# Side-chain replacements in a nanobody against a DUF4183 protein

The target, a DUF4183 domain-containing protein from Peribacillus: MPKRVVAYEFYAVANGCQRVFVEEDGITDIEKQVIPDPAKVSYMNLFINGVLQPHDNYTVEAGKLTLNTVDAPITGTPIILQTIII

The starting nanobody, numbered sequentially like the target: QVQLQESGGGLVQPGGSLRLSCAASGSISGAIYLGWYRQAPGKQRELVAAIIGKTKLMYADSVKGRFTISRDNAKNTVYLQMNSLKPEDTAVYYCTALFPGEVEDYWGQGTQVTVSS

Predicted structure:
């Protein structure tokens, strides 16, 4: 049987210096914001300003996203962690 | 697909006021992010103001206390009230929006604001 695909996103907006994001940093007044354990999902994509990031540019742990980019994203930059479960 | 159209720019004297409008071709009530950016000649584009989610507001330090972002969901319109304008506010102002399930925000074509004697 084909497996159900589930996709959801964590959304945050950069403040110019922040590199570590927790679930409370997400846009919680729209929907539940989850940063899952990577071992329990199929794969993840990180978008900064709409640009897909290589995996070396970030680290994910349950409840925590850490940016490893050279510079922190500038204020107002959308940060989107997409999670896919197949 | 959403189109954004800015209006309300123009020439104004220092200390004056302008109100920018951004009309969206579709609903803005569910937007993740609604924002105003500006770009002066020879400079990088910078955030001016944003509505994040439903109620959280963010302003650049340079405009805090002078500019106010707001929205009218019934009219699918975002506003930027600009008071106490200074020559350094001279720029093209762009409206932006990001919606759920999308990774790229939409951008308007921009409206020129010129603050000069």
């Amino acid at each position: 049987m084909p497996k159900r695909v589930v996709a959801y996103e964590f959304y945050a907006v950069a403040n110019g210096c922040q590199r570590v994001f927790v679930e409370e940093d997400g846009i919680t007044d729209i929907e539940k914001q989850v940063i899952p354990d990577p071992a329990k999902v199929s794969y993840m994509n990180l978008f900064i300003n709409g640009v897909l990031q290589p995996h070396d540019n970030y680290t994910v742990e349950a409840g925590k996203l850490t940016l490893n980019t050279v510079d922190a994203p500038i204020t107002g930059t959308p940060i989107i962690l997409q999670t896919i479960i197949i | 697909q959403v189109q954004l159209q800015e209006s309300g720019g123009g020439l104004v004297q220092p200390g004056g006021s302008l109100r920018l409008s951004c009309a969206a071709s579709g609903s803005i009530s569910g937007a993740i992010y609604l924002g105003w950016y500006r770009q002066a000649p020879g400079k990088q584009r910078e955030l001016v103001a944003a509505i994040i989610g439903k109620t959280k507001l963010m302003y650049a330090d340079s405009v805090k206390g002078r500019f106010t972002i707001s929205r009218d969901n019934a009219k699918n319109t975002v506003y930027l009230q600009m008071n106490s304008l200074k020559p350094e506010d001279t720029a093209v102002y762009y409206c932006t929006a990001l919606f759920p399930g999308e990774v790229e925000d939409y951008w308007g074509q921009g409206t020129q604001v010129t603050v000069s004697s």

All structures and binding effects here are computed rather than measured, and they may be mistaken.

## I32L/I52T/D105K

In the binder, I32 of CDR1 rests against target Y11 and I30, I52 of CDR2 lies on target V13 and I27, and D105 of CDR3 grazes target P78. For the candidate carrying I32L/I52T/D105K, predicted association is favored over the starting design, making it the running best.

L32 adds target I27 to its partners, the smaller T52 keeps only V13, and K105 settles against P78. Fuller nonpolar contact at 32 and 105 may help, but the three effects cannot be separated.

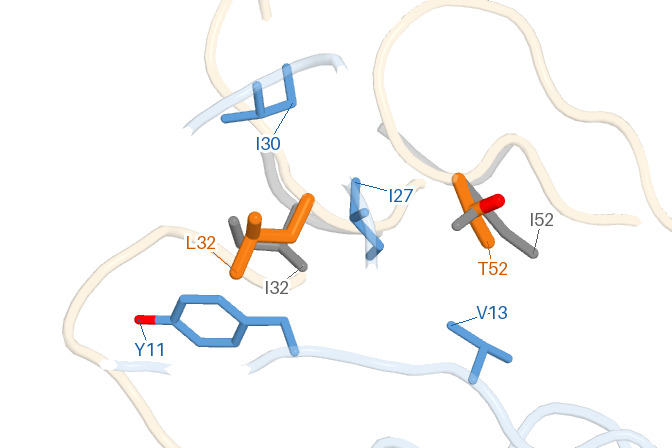
I32L and I52T with target Y11, V13, I27 and I30, showing old side chains in gray, new ones in orange and target residues in blue. These views use one predicted model apiece and draw its polar contacts as dashes; the discussion ignores those that don't recur across predictions.

## Y33H/M58V/V103N

Binder Y33 lies against target V13 and G76 and hydrogen-bonds to the G76 backbone. Binder M58 also meets V13, while V103 covers target F47 and I80. Y33H/M58V/V103N seems to diminish predicted affinity sharply and is set aside.

The candidate cannot be placed reliably on the target. Shortening or adding polarity to several residues over nonpolar surface is a plausible cause.

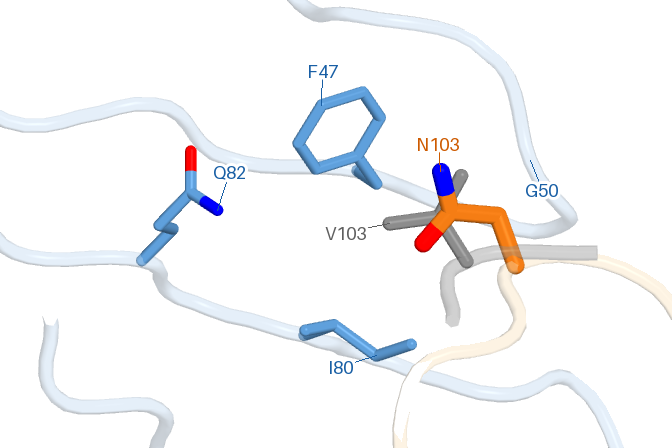
V103N with target F47, G50, I80 and Q82.

## K105Q

Binder K105 leans on the ring of target P78. As a result of K105Q, predicted affinity increases, and the running best takes on the glutamine.

Q105 keeps the same contact, so the contacts do not explain the gain. A neutral side chain may simply sit more comfortably beside proline than a charged one.

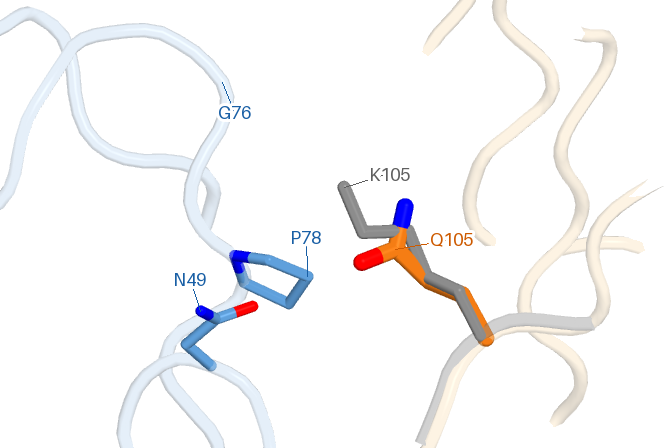
K105Q with target N49, G76 and P78.

## L32I/Y33K

L32I restores the original CDR1 residue among target Y11, I27 and I30, while Y33K removes the binder's ring from target V13 and G76. What follows for binding is a large predicted enhancement, and both replacements are carried forward.

I32 touches the same residues as leucine did. K33 lies less closely against G76 but retains the V13 contact and the hydrogen bond to the G76 backbone. Lysine plausibly suits this site because its hydrocarbon stem can cover valine while its amine reaches a carbonyl, although the gain belongs to the pair.

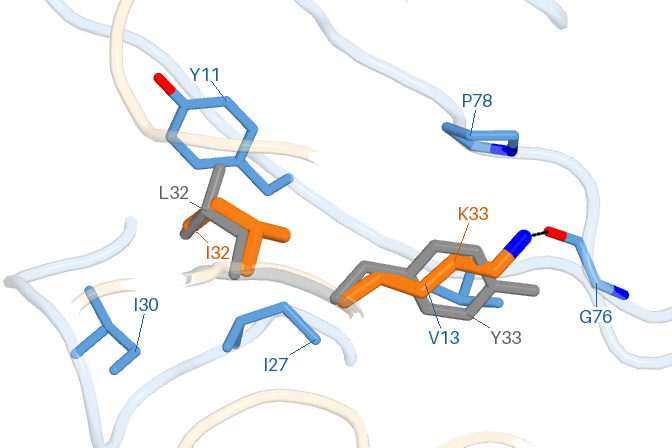
L32I and Y33K with target Y11, V13, I27, I30, G76 and P78.

## I32V/L98W/E102V

Binder I32 sits among target Y11, I27 and I30. In CDR3, L98 covers target P78 and I80, and E102 skims target Y11 and I80. Predicted binding under I32V/L98W/E102V is severely impaired, and the running best stands.

V32 keeps its partners, V102 only brushes I80, and W98 spreads onto Y11 and V13. Binder V103 gains a backbone hydrogen bond with target G50, but binder K54 loses its hold on target I30 and its bond to the target D29 backbone. The bulky indole may unsettle the fit despite touching more surface.

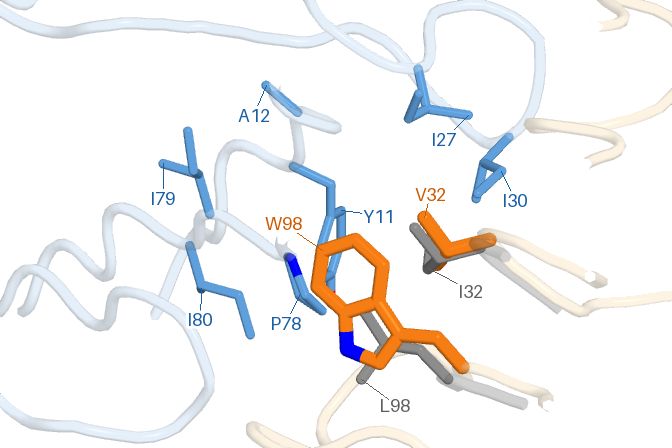
L98W and I32V with target Y11, I27, I30, P78 and I80.

## G30L

Binder G30, in CDR1, makes only glancing contact with target I30. When G30L is introduced, the predicted complex is about as tight as before, and glycine stays.

Leucine comes no closer to engaging I30, which suggests that its added hydrophobic surface goes unused.

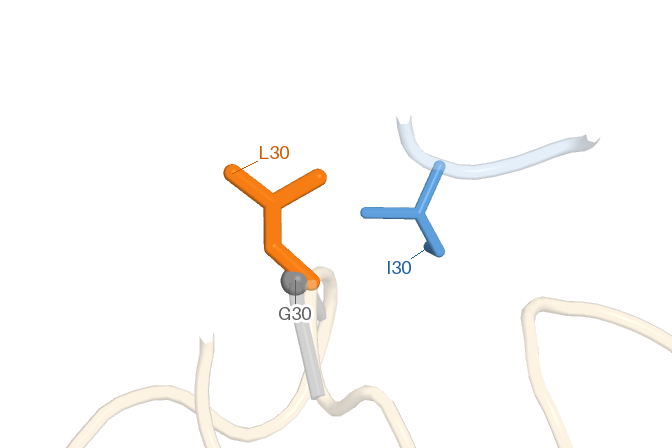
G30L with target I30.

## G53A

Binder G53, in CDR2, lies lightly alongside target loop residues I27, D29 and I30. For the binder carrying G53A, predicted association is strongly disfavored relative to the running best, which keeps its glycine.

A53 meets target T28 and forms a backbone hydrogen bond with I27. However, binder T52 moves from target V13 to I27, and binder K54 loses its hydrogen bonds with D29. Even a methyl group appears to change how CDR2 meets this loop, trading away more useful interactions.

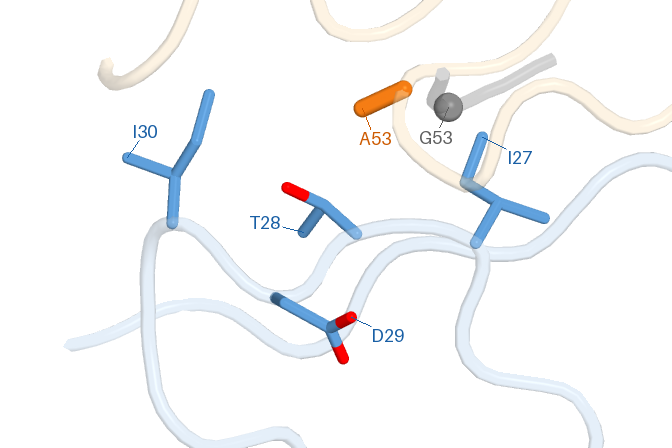
G53A with target I27, T28, D29 and I30.

## K33L/E104Y

Binder K33 bridges target V13 and the G76 backbone, while E104 in CDR3 just reaches target G50. K33L/E104Y seems to diminish predicted affinity and is not retained.

Y104 rests on G50, but L33 only skims target G76 and P78, and binder I32 loses target I27. Leucine has no polar tip to replace the lysine's hydrogen bond and also gives up V13, a likely cost, though the tyrosine may contribute.

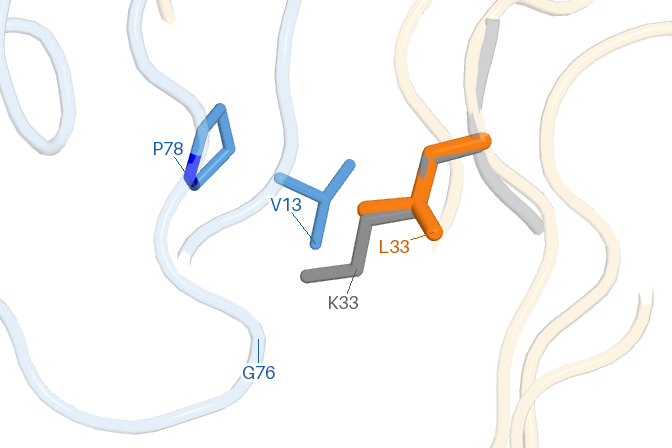
K33L with target V13, G76 and P78.

## K33R/G53D/E104S

This candidate alters binder K33 at target V13 and G76, G53 beside the target's I27–I30 loop, and E104 near target G50. As a result of K33R/G53D/E104S, predicted affinity decreases, and the running best is unchanged.

R33 preserves the lysine's interactions, and S104 remains peripheral. D53 hydrogen-bonds to target T28 and the D29 backbone, and binder K54 gains a salt bridge with D29. Yet binder I32, L47 and T52 lose target I30, T75 and V13, respectively. A side chain at 53 again seems to reseat the binder, with new polar bonds failing to compensate.

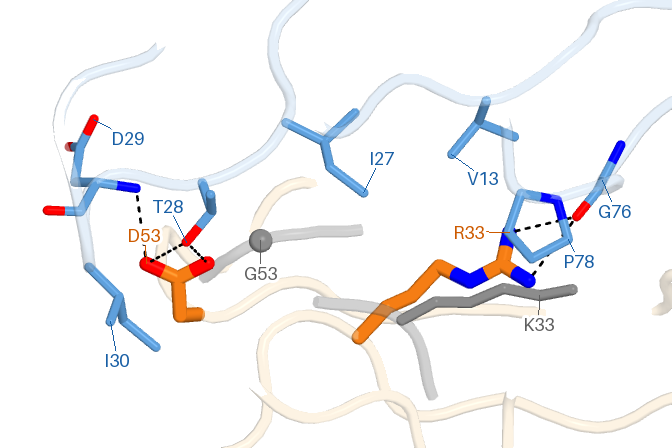
G53D and K33R with target V13, I27, T28, D29, I30 and G76.

## K54R/T55L/V103Y

In CDR2, K54 hydrogen-bonds with target D29 and lies against D29 and I30, while T55 grazes D29. Binder V103 covers target F47 and I80. With K54R/T55L/V103Y, what follows for binding is a predicted impairment, so none is kept.

Y103 retains the valine's partners and adds hydrogen bonds with target E9, Q82 and G50, while L55 stays marginal. R54 still bonds to D29 through its own backbone but loses the bond to the D29 backbone and the I30 contact. That looser grip may outweigh the tyrosine's additions.

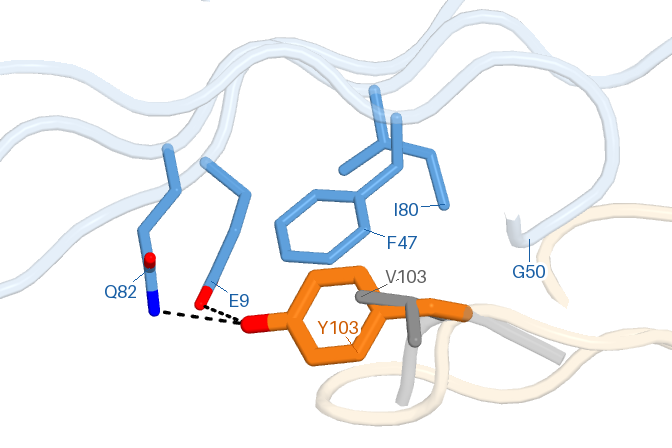
V103Y with target E9, F47, G50, I80 and Q82.

## V103T

Binder V103 sits on the nonpolar patch formed by target F47 and I80. Predicted binding under V103T is roughly preserved, and valine remains in the running best.

Threonine has nearly the same branched shape and touches the same residues. A hydroxyl thus appears tolerable here when the shape is maintained.

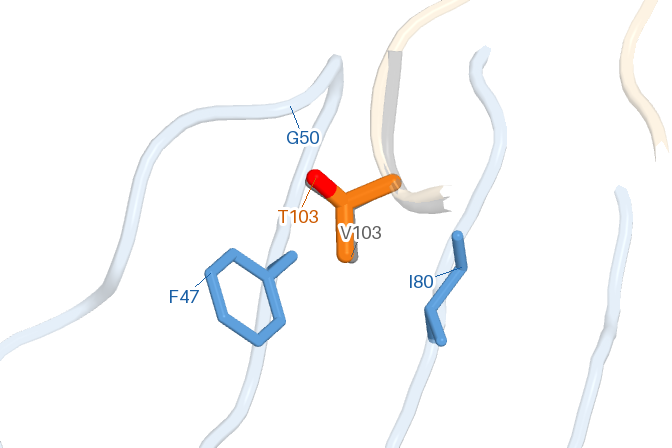
V103T with target F47, G50 and I80.

## G101D

G101, in the binder's CDR3, hydrogen-bonds through its backbone to target Y11. When G101D is introduced, the predicted complex is essentially no different in strength, and the replacement is not adopted.

D101 keeps that bond while bringing its negative charge near target E9. Any repulsion seems small or offset, perhaps because water screens it.

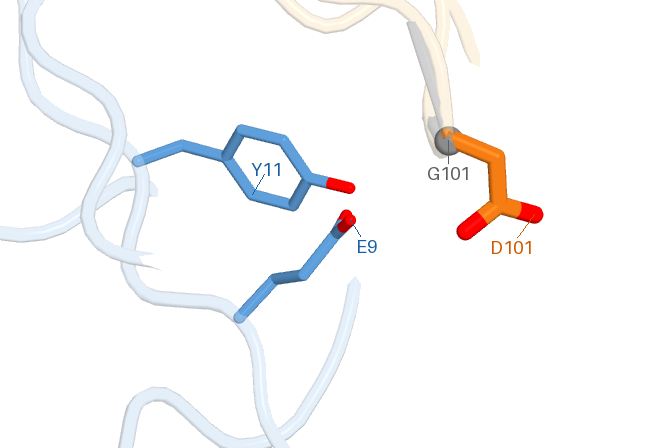
G101D with target E9 and Y11.

## I32F/K33S/G53S

Binder I32 contacts target Y11, I27 and I30, K33 spans target V13 and G76, and G53 borders the target's I27–I30 loop. For the binder carrying I32F/K33S/G53S, predicted association is heavily disfavored relative to the running best, which stands.

The binder shifts on the target. F32 exchanges I27 for target T28 and E31, and the short S33 loses V13 and the G76 bond. S53 hydrogen-bonds to I27 and T28, while binder T52 leaves V13 and K54 loses its bonds with target D29. This resembles G53A, though all three replacements could contribute.

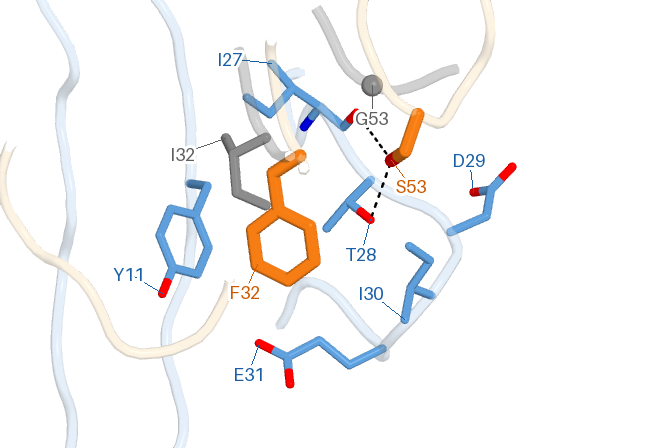
I32F and G53S with target Y11, I27, T28, D29, I30 and E31.

## A31Q

Binder A31, in CDR1, has only slight contact with target I30. A31Q seems to diminish predicted affinity, so alanine is retained.

Q31 is just as peripheral, but neighboring I32 loses target I27, while binder V103 gains a backbone bond with target G50. The cost may be indirect, arising from how CDR1 presents I32.

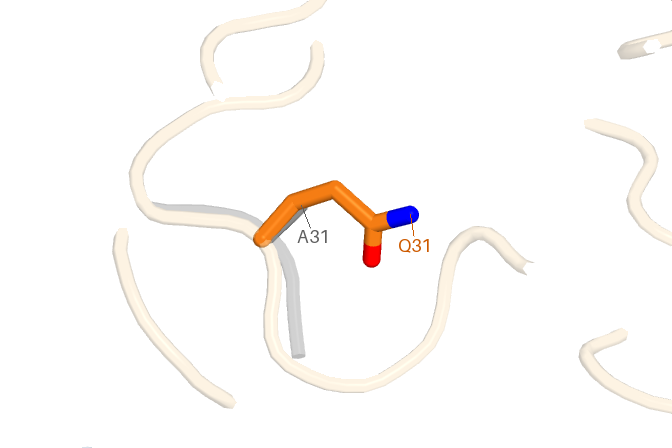
A31Q, with no target residue near enough to be drawn.

## A31L/Q105W

Binder A31 brushes target I30, and Q105 rests on target P78. As a result of A31L/Q105W, predicted affinity decreases steeply, and the pair is dropped.

No dependable binding arrangement emerges, so contacts offer no explanation. Both replacements add bulk, and the A31Q result hints that position 31 prefers a small residue.

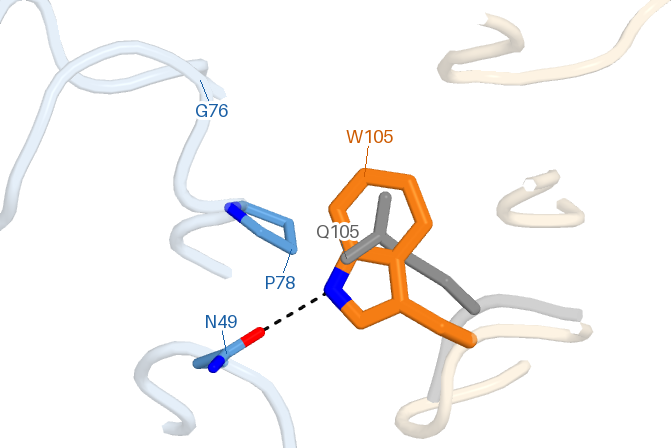
Q105W with target N49, G76 and P78.

## K33R/T52N/L98N

Binder K33 and T52 share target V13, with K33 also bonding to the target G76 backbone, and L98 covers target P78 and I80. Under K33R/T52N/L98N, what follows for binding is a large predicted impairment, leaving the running best in place.

The binder's position on the target becomes uncertain. Since R33 earlier kept the lysine's contacts, suspicion falls more on the asparagines, whose amides are poor partners for nonpolar surface, but neither is examined alone.

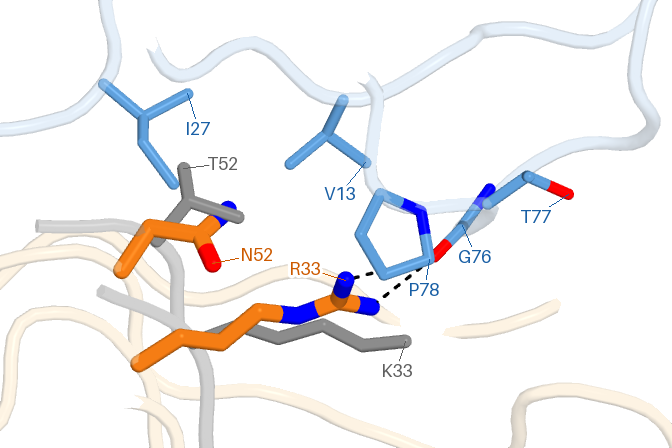
K33R and T52N with target V13, I27, G76, T77 and P78.

## T55D/G101P

Binder T55 grazes target D29, and the G101 backbone hydrogen-bonds to target Y11. Predicted binding under T55D/G101P is greatly impaired, and neither replacement is kept.

D55 makes no lasting target contact, and P101 loses the Y11 bond, although binder P100 now meets Y11. Binder I32 loses target I27, and K54 loses target I30 and its bond to the D29 backbone. Proline lacks an amide hydrogen and constrains the loop, which could explain why it differs from the tolerated aspartate at 101. Repulsion between D55 and target D29 may also matter.

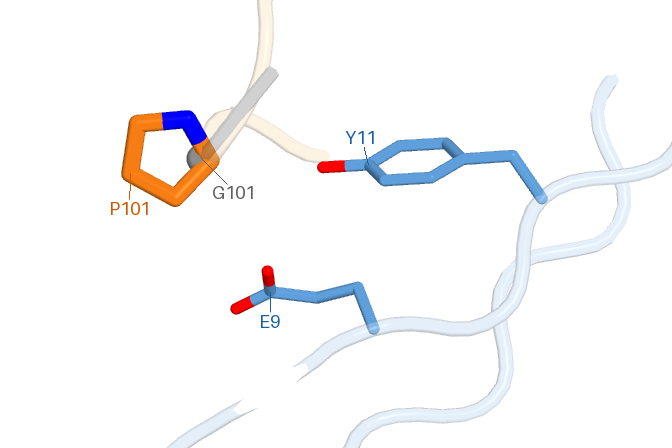
G101P with target E9 and Y11.

## The resulting design

The best design overall is the candidate produced by L32I/Y33K: QVQLQESGGGLVQPGGSLRLSCAASGSISGAIKLGWYRQAPGKQRELVAAITGKTKLMYADSVKGRFTISRDNAKNTVYLQMNSLKPEDTAVYYCTALFPGEVEQYWGQGTQVTVSS

It differs from the start by Y33K/I52T/D105Q, has a confidently modelled interface and is predicted to bind much more strongly.

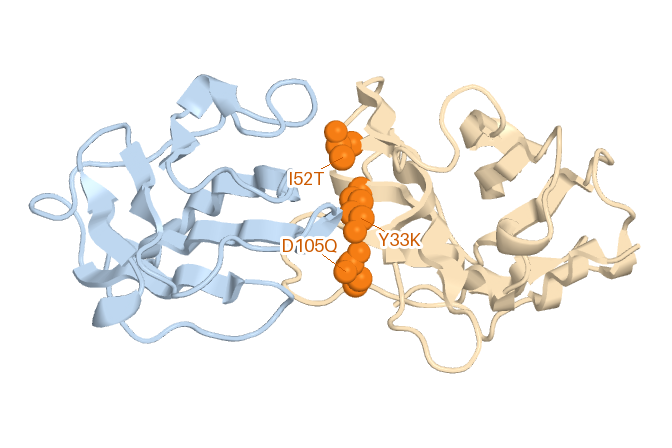
The final complex, with the target in pale blue, the binder in pale orange and side chains that differ from the start as orange spheres.

## What this target wants from a binder

The predictions favor moderately sized, mostly aliphatic side chains over the target's nonpolar surface. Binder I32 fits among target Y11, I27 and I30, while T52 and M58 meet target V13 and framework L47 meets target T75. In CDR3, L98 covers target P78 and I80, valine or threonine at 103 suits target F47 and I80, and glutamine is preferred to lysine at 105, beside P78.

They also favor preserving the hydrogen bonds that appear to locate the binder. Position 33 does best with lysine, long enough to cross target V13 and bond to the G76 backbone, which framework Y37 also engages. Binder K54 holds target D29, and the backbone at 101 bonds to target Y11.

The predictions argue against any of the side chains tried at binder position 53 and against enlarging A31. With less certainty, since these come in combinations, they disfavor proline at 101, tryptophan at 98 or 105, shorter residues at 33 and asparagine over nonpolar patches. Extra contacts are favored only where they leave the existing fit intact.